Researcher: The surface this minibinder covers is a stretch of strands and flanking loops on ADP-ribose pyrophosphatase from Actinomycetes.

The target sequence is: MAACERENSPPVVPCVGAIVHDDARRLLVIRRGQEPSRGLWSVPGGRVEPGETAAQAVEREVLEETGLRVRAGRVVGRVRIDAGAVVYDVADLACELLDPDPVPRAGDDATEAVFADAATLAALACTPRLVETLGGWGVLPD

The 65-residue binder starts as: SILGQLNTFFRIVDDPKEAVEYQLKLLKETDDPEEKKMIVEDFKKAFQSDIELYERLLKEAEAEQ

Predicted structure:
């Protein structure tokens, strides 16, 4: 019997995204290094690994992608995506920077990382609908 | 909504085949012509650099003939 394929619902893949503002209310964004959307800008994030909480995952992803240490806070947005074979369950968490004078450095998973103010974000080539989504959550930079 | 799902999808999925399969699923499930148009344009934007790369490499291969 093919147990996994006969369940009532597809498996859930938990994911996180990070909403990180600095003291000037600029938003932390990274430039994607992989398709889809290679070369486009988005917020840091990724899949929750086995044994992690969402908070642990988002803190790890920000560190890996930008070199910045953060503490995860409240969920600011949540989206489920029925991709057919799986359901992606994505929680975007507000995060507090732990270090003074934070300077992001792109990691192996991203090609660039910056804190973007409103004008910078508007000029960047972001993943489709990113700005609209952030606006709906009230987390756009100044 | 479909727009929120598309944004989140493009942030977390890093497999081009899965992205194409999801696009096809959305187009099959969407009846509104305006939403179909938005889905197509969003996916074109997400893959535009690869489309341009593929076209350039193909032209280079043809020129070597």
């Amino acid at each position: 019997m093919a147990a996994c394929e006969r369940e009532n619902s597809p498996p859930v893949v938990p994911c996180v995204g990070a909403i990180v503002h600095d003291d000037a209310r600029r938003l932390l964004v990274i430039r994607r290094g992989q398709e889809p959307s290679r070369g486009l800008w988005s917020v840091p994030g990724g899949r929750v690994e086995p044994g992690e909480t969402a908070a642990q995952a988002v803190e790890r992803e920000v560190l890996e992608e930008t070199g910045l240490r953060v503490r995860a806070g409240r969920v600011v947005g949540r989206v489920r995506i029925d991709a057919g074979a799986v359901v992606y369950d994505v929680a975007d968490l507000a995060c507090e920077l732990l270090d003074p004078d934070p300077v992001p450095r792109a990691g192996d998973d991203a090609t660039e990382a910056v804190f973007a103010d409103a004008a910078t974000l508007a000029a960047l080539a972001c993943t489709p609908r990113l700005v609209e989504t952030l606006g709906g959550w009230g987390v756009l930079p100044d | 909504s479909i727009l929120g799902q598309l944004n989140t999808f493009f942030r977390i999925v890093d497999d081009p085949k899965e992205a194409v399969e999801y696009q096809l699923k959305l187009l099959k499930e969407t009846d509104d012509p305006e939403e179909k148009k938005m889905i197509v344009e969003d996916f074109k934007k997400a893959f535009q650099s690869d489309i341009e790369l593929y076209e350039r490499l193909l032209k280079e291969a043809e020129a070597e003939q």

How are its variants judged?

Modeller: Every effect rests on a computed assessment of a predicted interface, so neither structures nor outcomes are measured. Each variant is built on the best design so far, the incumbent, and compared with it.

Researcher: In the binder's first helix, Phe9 rests against target Ile81. What does F9A do?

Modeller: Predicted binding is essentially unchanged, and the starting design stays. Alanine still reaches Ile81, suggesting that the ring is dispensable.

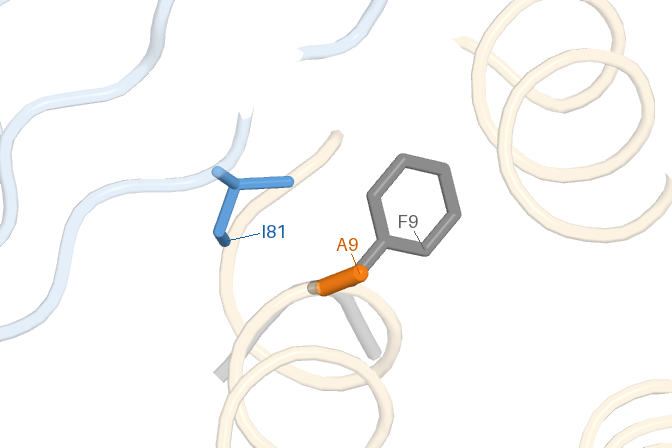
F9A beside target Ile81, with the old side chain gray, the new one orange and the target blue. Only one of the repeated predictions is pictured each time, with dashes for its possible hydrogen bonds; the text follows the consensus of the predictions, so the two can differ.

Researcher: And M38E? Met38, in the third helix, only grazes target Arg129.

Modeller: Predicted binding stays about level, so methionine remains. Glutamate forms a salt bridge with Arg129, but the cost of shedding water may cancel the benefit.

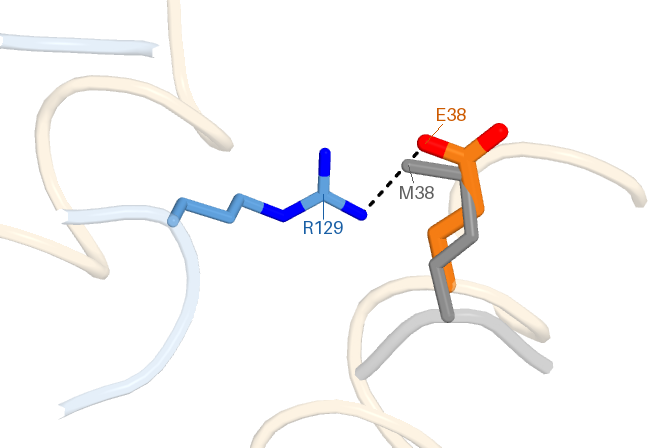
M38E beside target Arg129.

Researcher: What about Q23M, in the second helix, where Gln23 has no lasting target contact?

Modeller: It is predicted to improve binding and becomes the incumbent. Met23 makes no steady contact either, so the effect is presumably indirect. Elsewhere, binder Asp14 gains a salt bridge to target Arg47, but both neutral variants have that too, so the contacts offer no clear explanation.

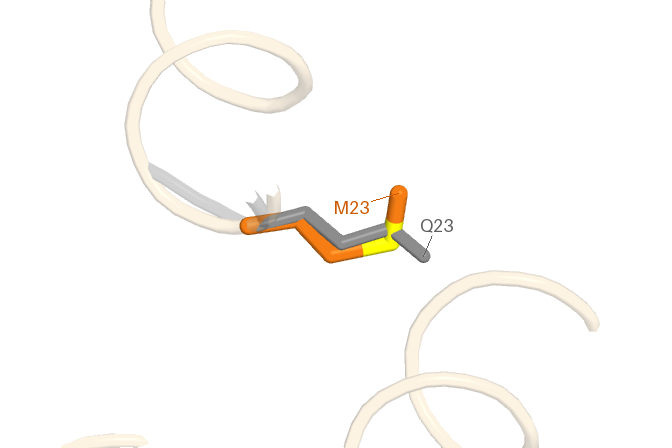
Q23M, with no target residue near enough to draw.

Researcher: Ala19, on the same helix, brushes target Pro36. How does A19T fare?

Modeller: This variant is expected to be a weaker binder and is dropped. Its placement is too uncertain to read contacts from, though branched threonine may fit poorly beside the proline.

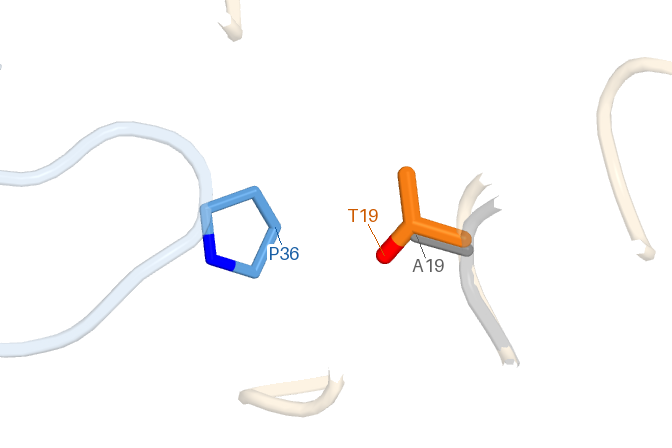
A19T beside target Pro36.

Researcher: In the third helix, Ala46 touches target Pro128 and shares a backbone hydrogen bond with target Ser37. What follows from A46E?

Modeller: It is predicted to boost binding greatly and is carried forward. Glu46 keeps those contacts, adds a hydrogen bond to Ser37 and reaches target Thr127. Binder Asn7 also gains hydrogen bonds to Thr127 and the Pro128 backbone. The longer polar side chain plausibly helps the binder span both target loops.

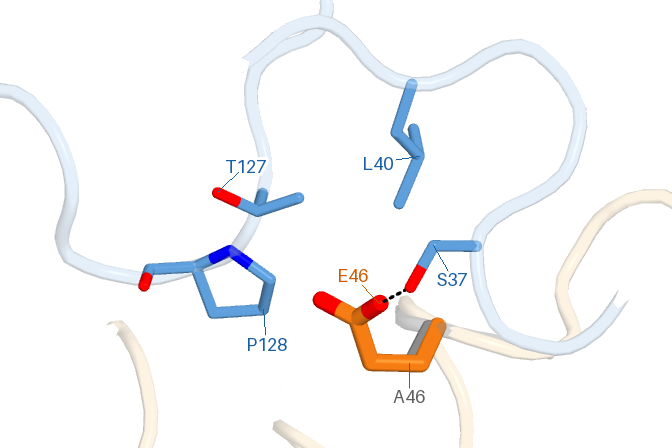
A46E among target Ser37, Leu40, Thr127 and Pro128.

Researcher: Suppose A19L comes with M38E. Ala19 lies against target Pro36, while Met38 skims target Arg129.

Modeller: Predicted binding is sharply reduced, so neither is kept. Glu38 pairs with Arg129, but Leu19 and binder Pro16 lose Pro36, and binder Asp14 loses its salt bridge. Since M38E was neutral earlier, leucine's bulk is the likelier cause, though this pair cannot establish that.

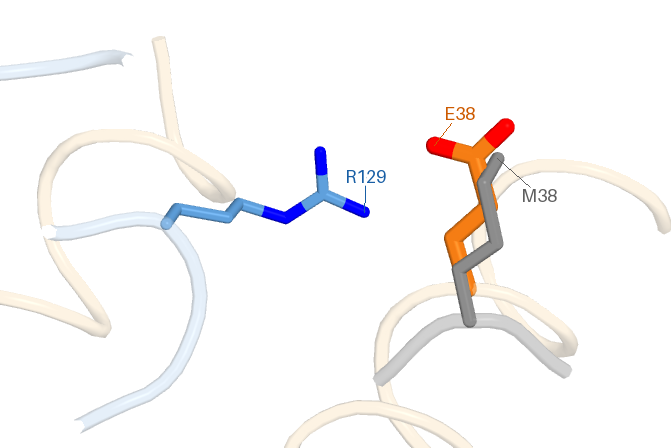
M38E beside target Arg129.

Researcher: What of N7D with Q48K? Asn7 hydrogen-bonds to target Thr127 and Pro128, and Gln48, in a binder loop, just reaches target Leu40.

Modeller: Together they are predicted to impair binding, and the incumbent stands. Asp7 keeps the Thr127 bond but now bonds to Pro128 through its own backbone, while Lys48 hardly engages Leu40. Aspartate lacks the amide that can donate a hydrogen bond to a backbone carbonyl, which may matter, although lysine could contribute.

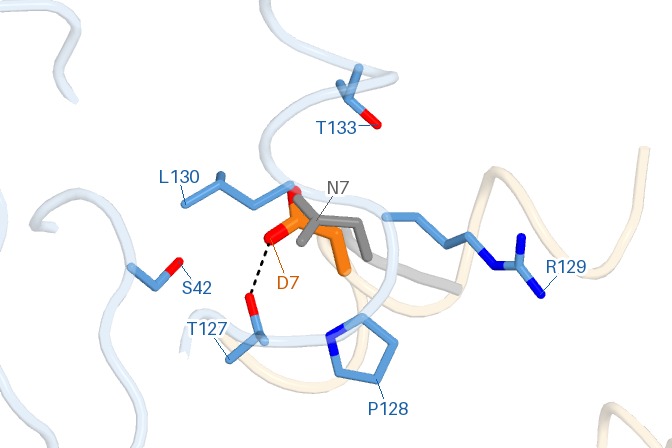
N7D with target residues including Thr127, Pro128, Arg129 and Leu130.

Researcher: And A19S with E46S? Ala19 meets target Pro36, and Glu46 spans target Ser37, Thr127 and Pro128.

Modeller: The variant is expected to be a much weaker binder and is set aside. Ser19 only grazes Pro36. Ser46 retains the Ser37 bonds but loses Thr127 and Pro128, and binder Asn7's hydrogen bonds there disappear. Serine may be too short at position 46, though neither substitution is isolated.

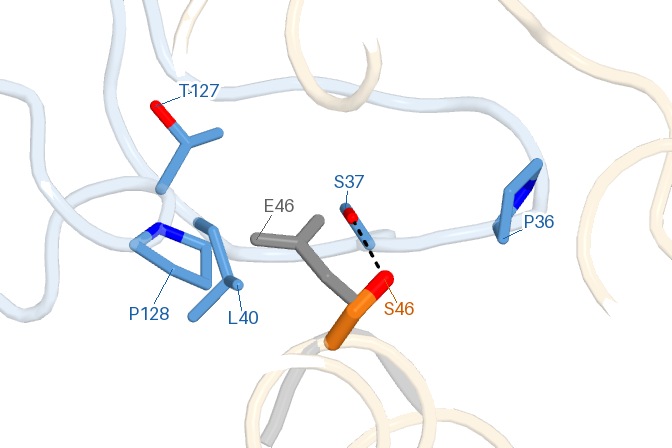
E46S among target Pro36, Ser37, Leu40, Thr127 and Pro128.

Researcher: Asp14, in the loop after the first helix, forms a salt bridge with target Arg47. What happens with D14L?

Modeller: It is predicted to diminish binding greatly, so aspartate stays. Leucine touches Arg47 but cannot complement its charge, and binder Ala19 loses target Pro36. The charge pair probably helps position this part of the binder.

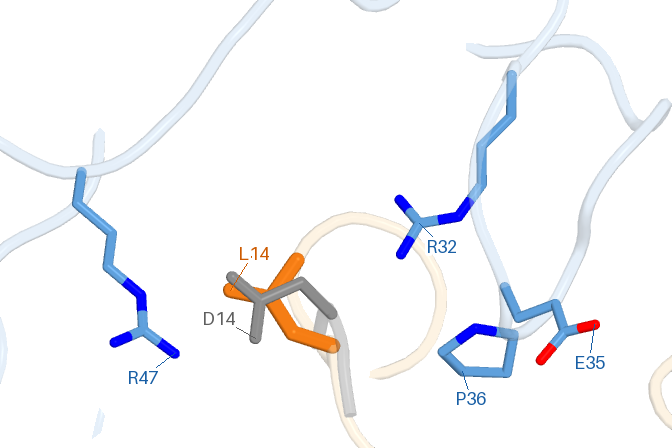
D14L among target Arg32, Glu35, Pro36 and Arg47.

Researcher: How about N7L with F9M? Asn7 bonds to the target's Thr127 loop, and Phe9 leans on target Ile81.

Modeller: Predicted binding is greatly reduced, and both are discarded. No reliable arrangement of the complex emerges. Because position 9 tolerated alanine, the loss of asparagine's polar group is the more plausible cause, but that remains an inference.

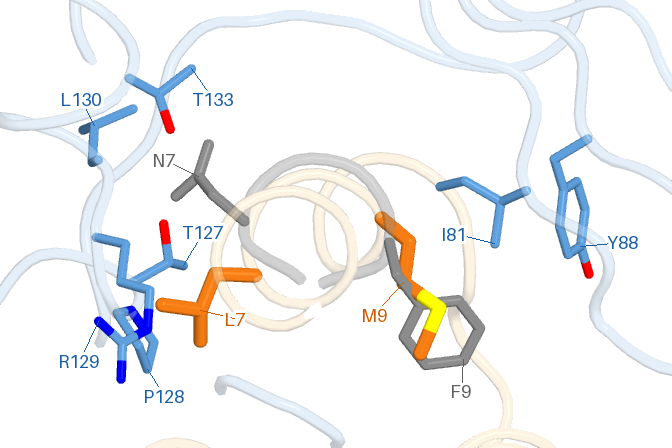
N7L and F9M laid onto the incumbent's pose, near target Ile81, Tyr88, Thr127 and Pro128.

Researcher: What does L3I do alongside E46A? Leu3 contacts target Arg129, and Glu46 links the target's Ser37 and Thr127 loops.

Modeller: The pair is predicted to impair binding severely, leaving the incumbent in place. Ile3 keeps Arg129 and adds target Glu132. Ala46 retains only target Pro128, and binder Asn7 again loses its hydrogen bonds to that loop. This mirrors A46E, pointing to the missing glutamate.

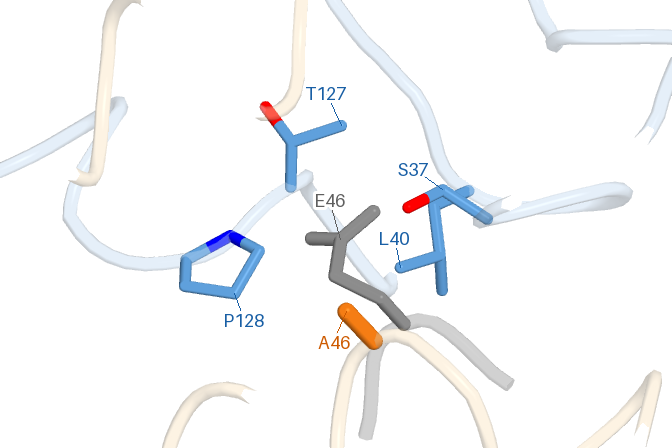
E46A among target Ser37, Leu40, Thr127 and Pro128.

Researcher: And A19L alone, replacing the alanine against target Pro36?

Modeller: Predicted binding is reduced, so Ala19 stays. Leucine finds no stable partner, and binder Pro16 and Asp14 again lose contacts. With threonine also unfavorable, the site seems to suit a small side chain. The decline is milder than with M38E included, so that substitution may not always be harmless.

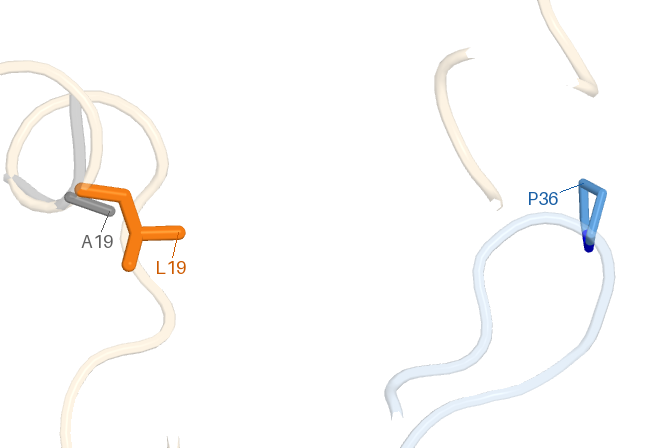
A19L beside target Pro36.

Researcher: Consider M38L with S49N. Met38 brushes target Arg129, and loop residue Ser49 hydrogen-bonds to target Glu35.

Modeller: This variant is expected to be a stronger binder and becomes the incumbent. Leu38 remains marginal to Arg129, while Asn49 trades Glu35 for hydrogen bonds with target Arg38, including its backbone. That exchange could explain the gain, but the substitutions are not separated.

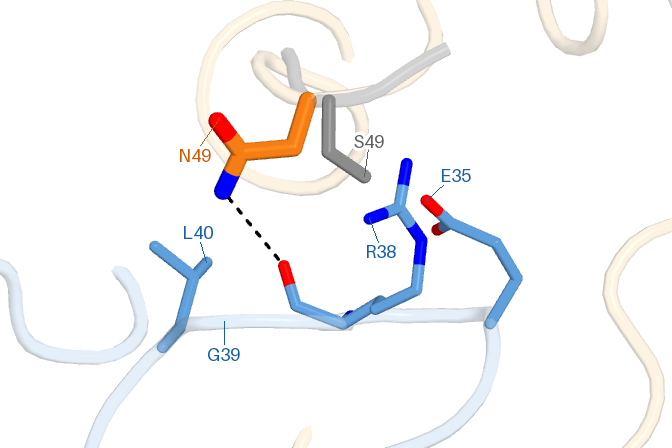
S49N among target Glu35, Arg38, Gly39 and Leu40.

Researcher: What about N7D with N49S? Asn7 bonds to target Thr127 and Pro128, and Asn49 to target Arg38.

Modeller: They are predicted to diminish binding, so both asparagines stay. Asp7 again uses its backbone to bond with Pro128. Ser49 regains target Glu35 and still contacts Arg38, but loses the bond to its backbone. Both sites may prefer an amide that can reach the target's main chain.

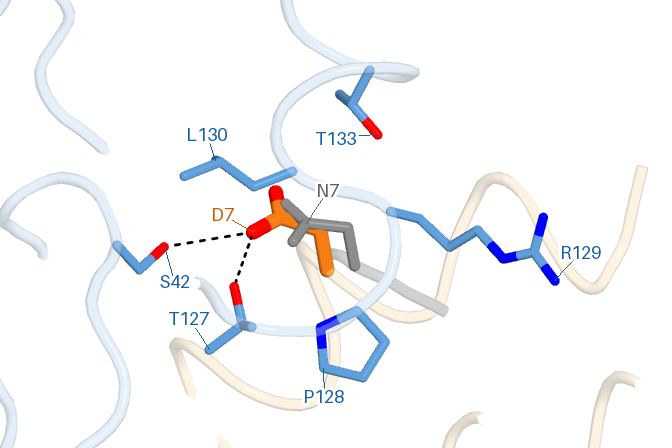
N7D near target Ser42, Thr127, Pro128 and Thr133.

Researcher: And F9A with V13I? Phe9 sits against target Ile81, while loop residue Val13 scarcely reaches target Arg32 and Pro36.

Modeller: Predicted binding is improved, and both are adopted. Ala9 keeps Ile81, and Ile13 settles against target Tyr88. Binder Ile12 also gains target Gly46, and binder Lys25 a salt bridge to target Asp82. F9A was neutral in the starting design, so isoleucine's extra nonpolar reach may be responsible, though it is not isolated.

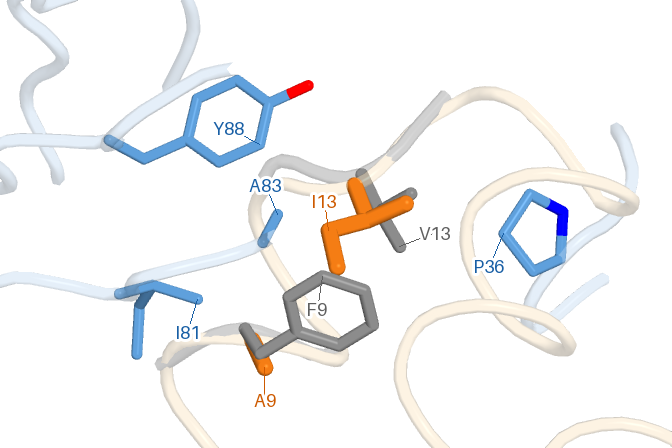
F9A and V13I among target Pro36, Ile81, Ala83 and Tyr88.

Researcher: How does Y22I with E46Y fare? Tyr22, in the second helix, covers target Ile81 and Ala83, and Glu46 now engages target Pro36 and Ser37.

Modeller: The result is expected to be a far weaker binder, so the incumbent holds. Both new residues keep those neighbors, but Tyr46 lacks the side-chain bond to Ser37, and binder Asn7 loses its bonds to the target backbone. Disruption of that network seems likely to matter, though removing the Tyr22 ring may also cost something.

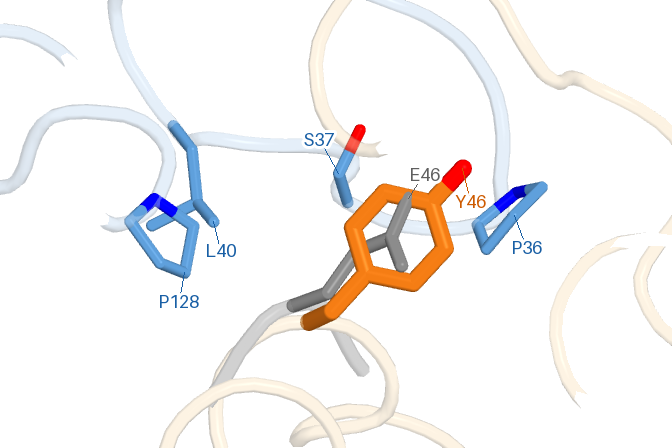
E46Y among target Pro36, Ser37, Leu40 and Pro128.

Researcher: Which design is best overall?

Modeller: The one carrying F9A, V13I, Q23M, M38L, A46E and S49N. Its predicted binding is greatly improved over the start, and its interface is modelled with confidence.

Its sequence is: SILGQLNTAFRIIDDPKEAVEYMLKLLKETDDPEEKKLIVEDFKKEFQNDIELYERLLKEAEAEQ

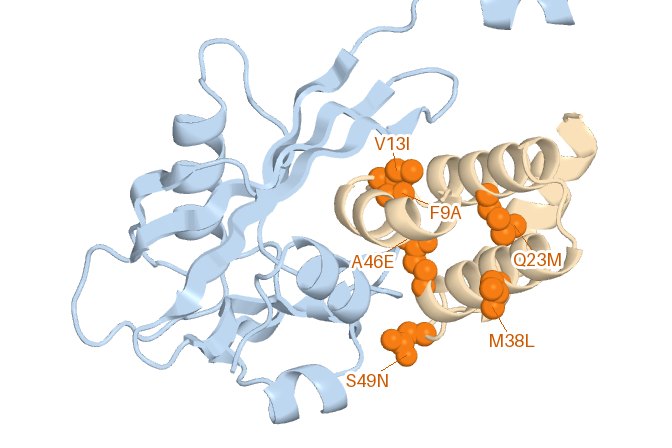
The final complex, with the target pale blue, the binder pale orange and side chains that differ from the start as orange spheres.

Researcher: What does this target want from a binder?

Modeller: The predictions favor a largely nonpolar face over the target's strands, with binder Thr8, Ala9, Ile12, Ile13 and Tyr22 covering the patch around target Ile81, Tyr88 and Val90. Position 9 needs no ring.

Around that face, they favor specific polar partners: binder Glu46 at target Ser37, Asp14 at target Arg47 and, less certainly, Asn7 and Asn49 at the backbone of target Pro128 and Arg38. Binder Arg11, Lys25 and Asp42 form salt bridges with target Asp92, Asp82 and Arg129, though no variant probes them. Alanine suits binder position 19, and Met23 appears to help indirectly.

The predictions argue against enlarging Ala19, making Asp14 nonpolar, or replacing Glu46 or Asn7, although the evidence on Asn7 comes only from paired substitutions. An extra salt bridge from binder position 38 brings no predicted gain.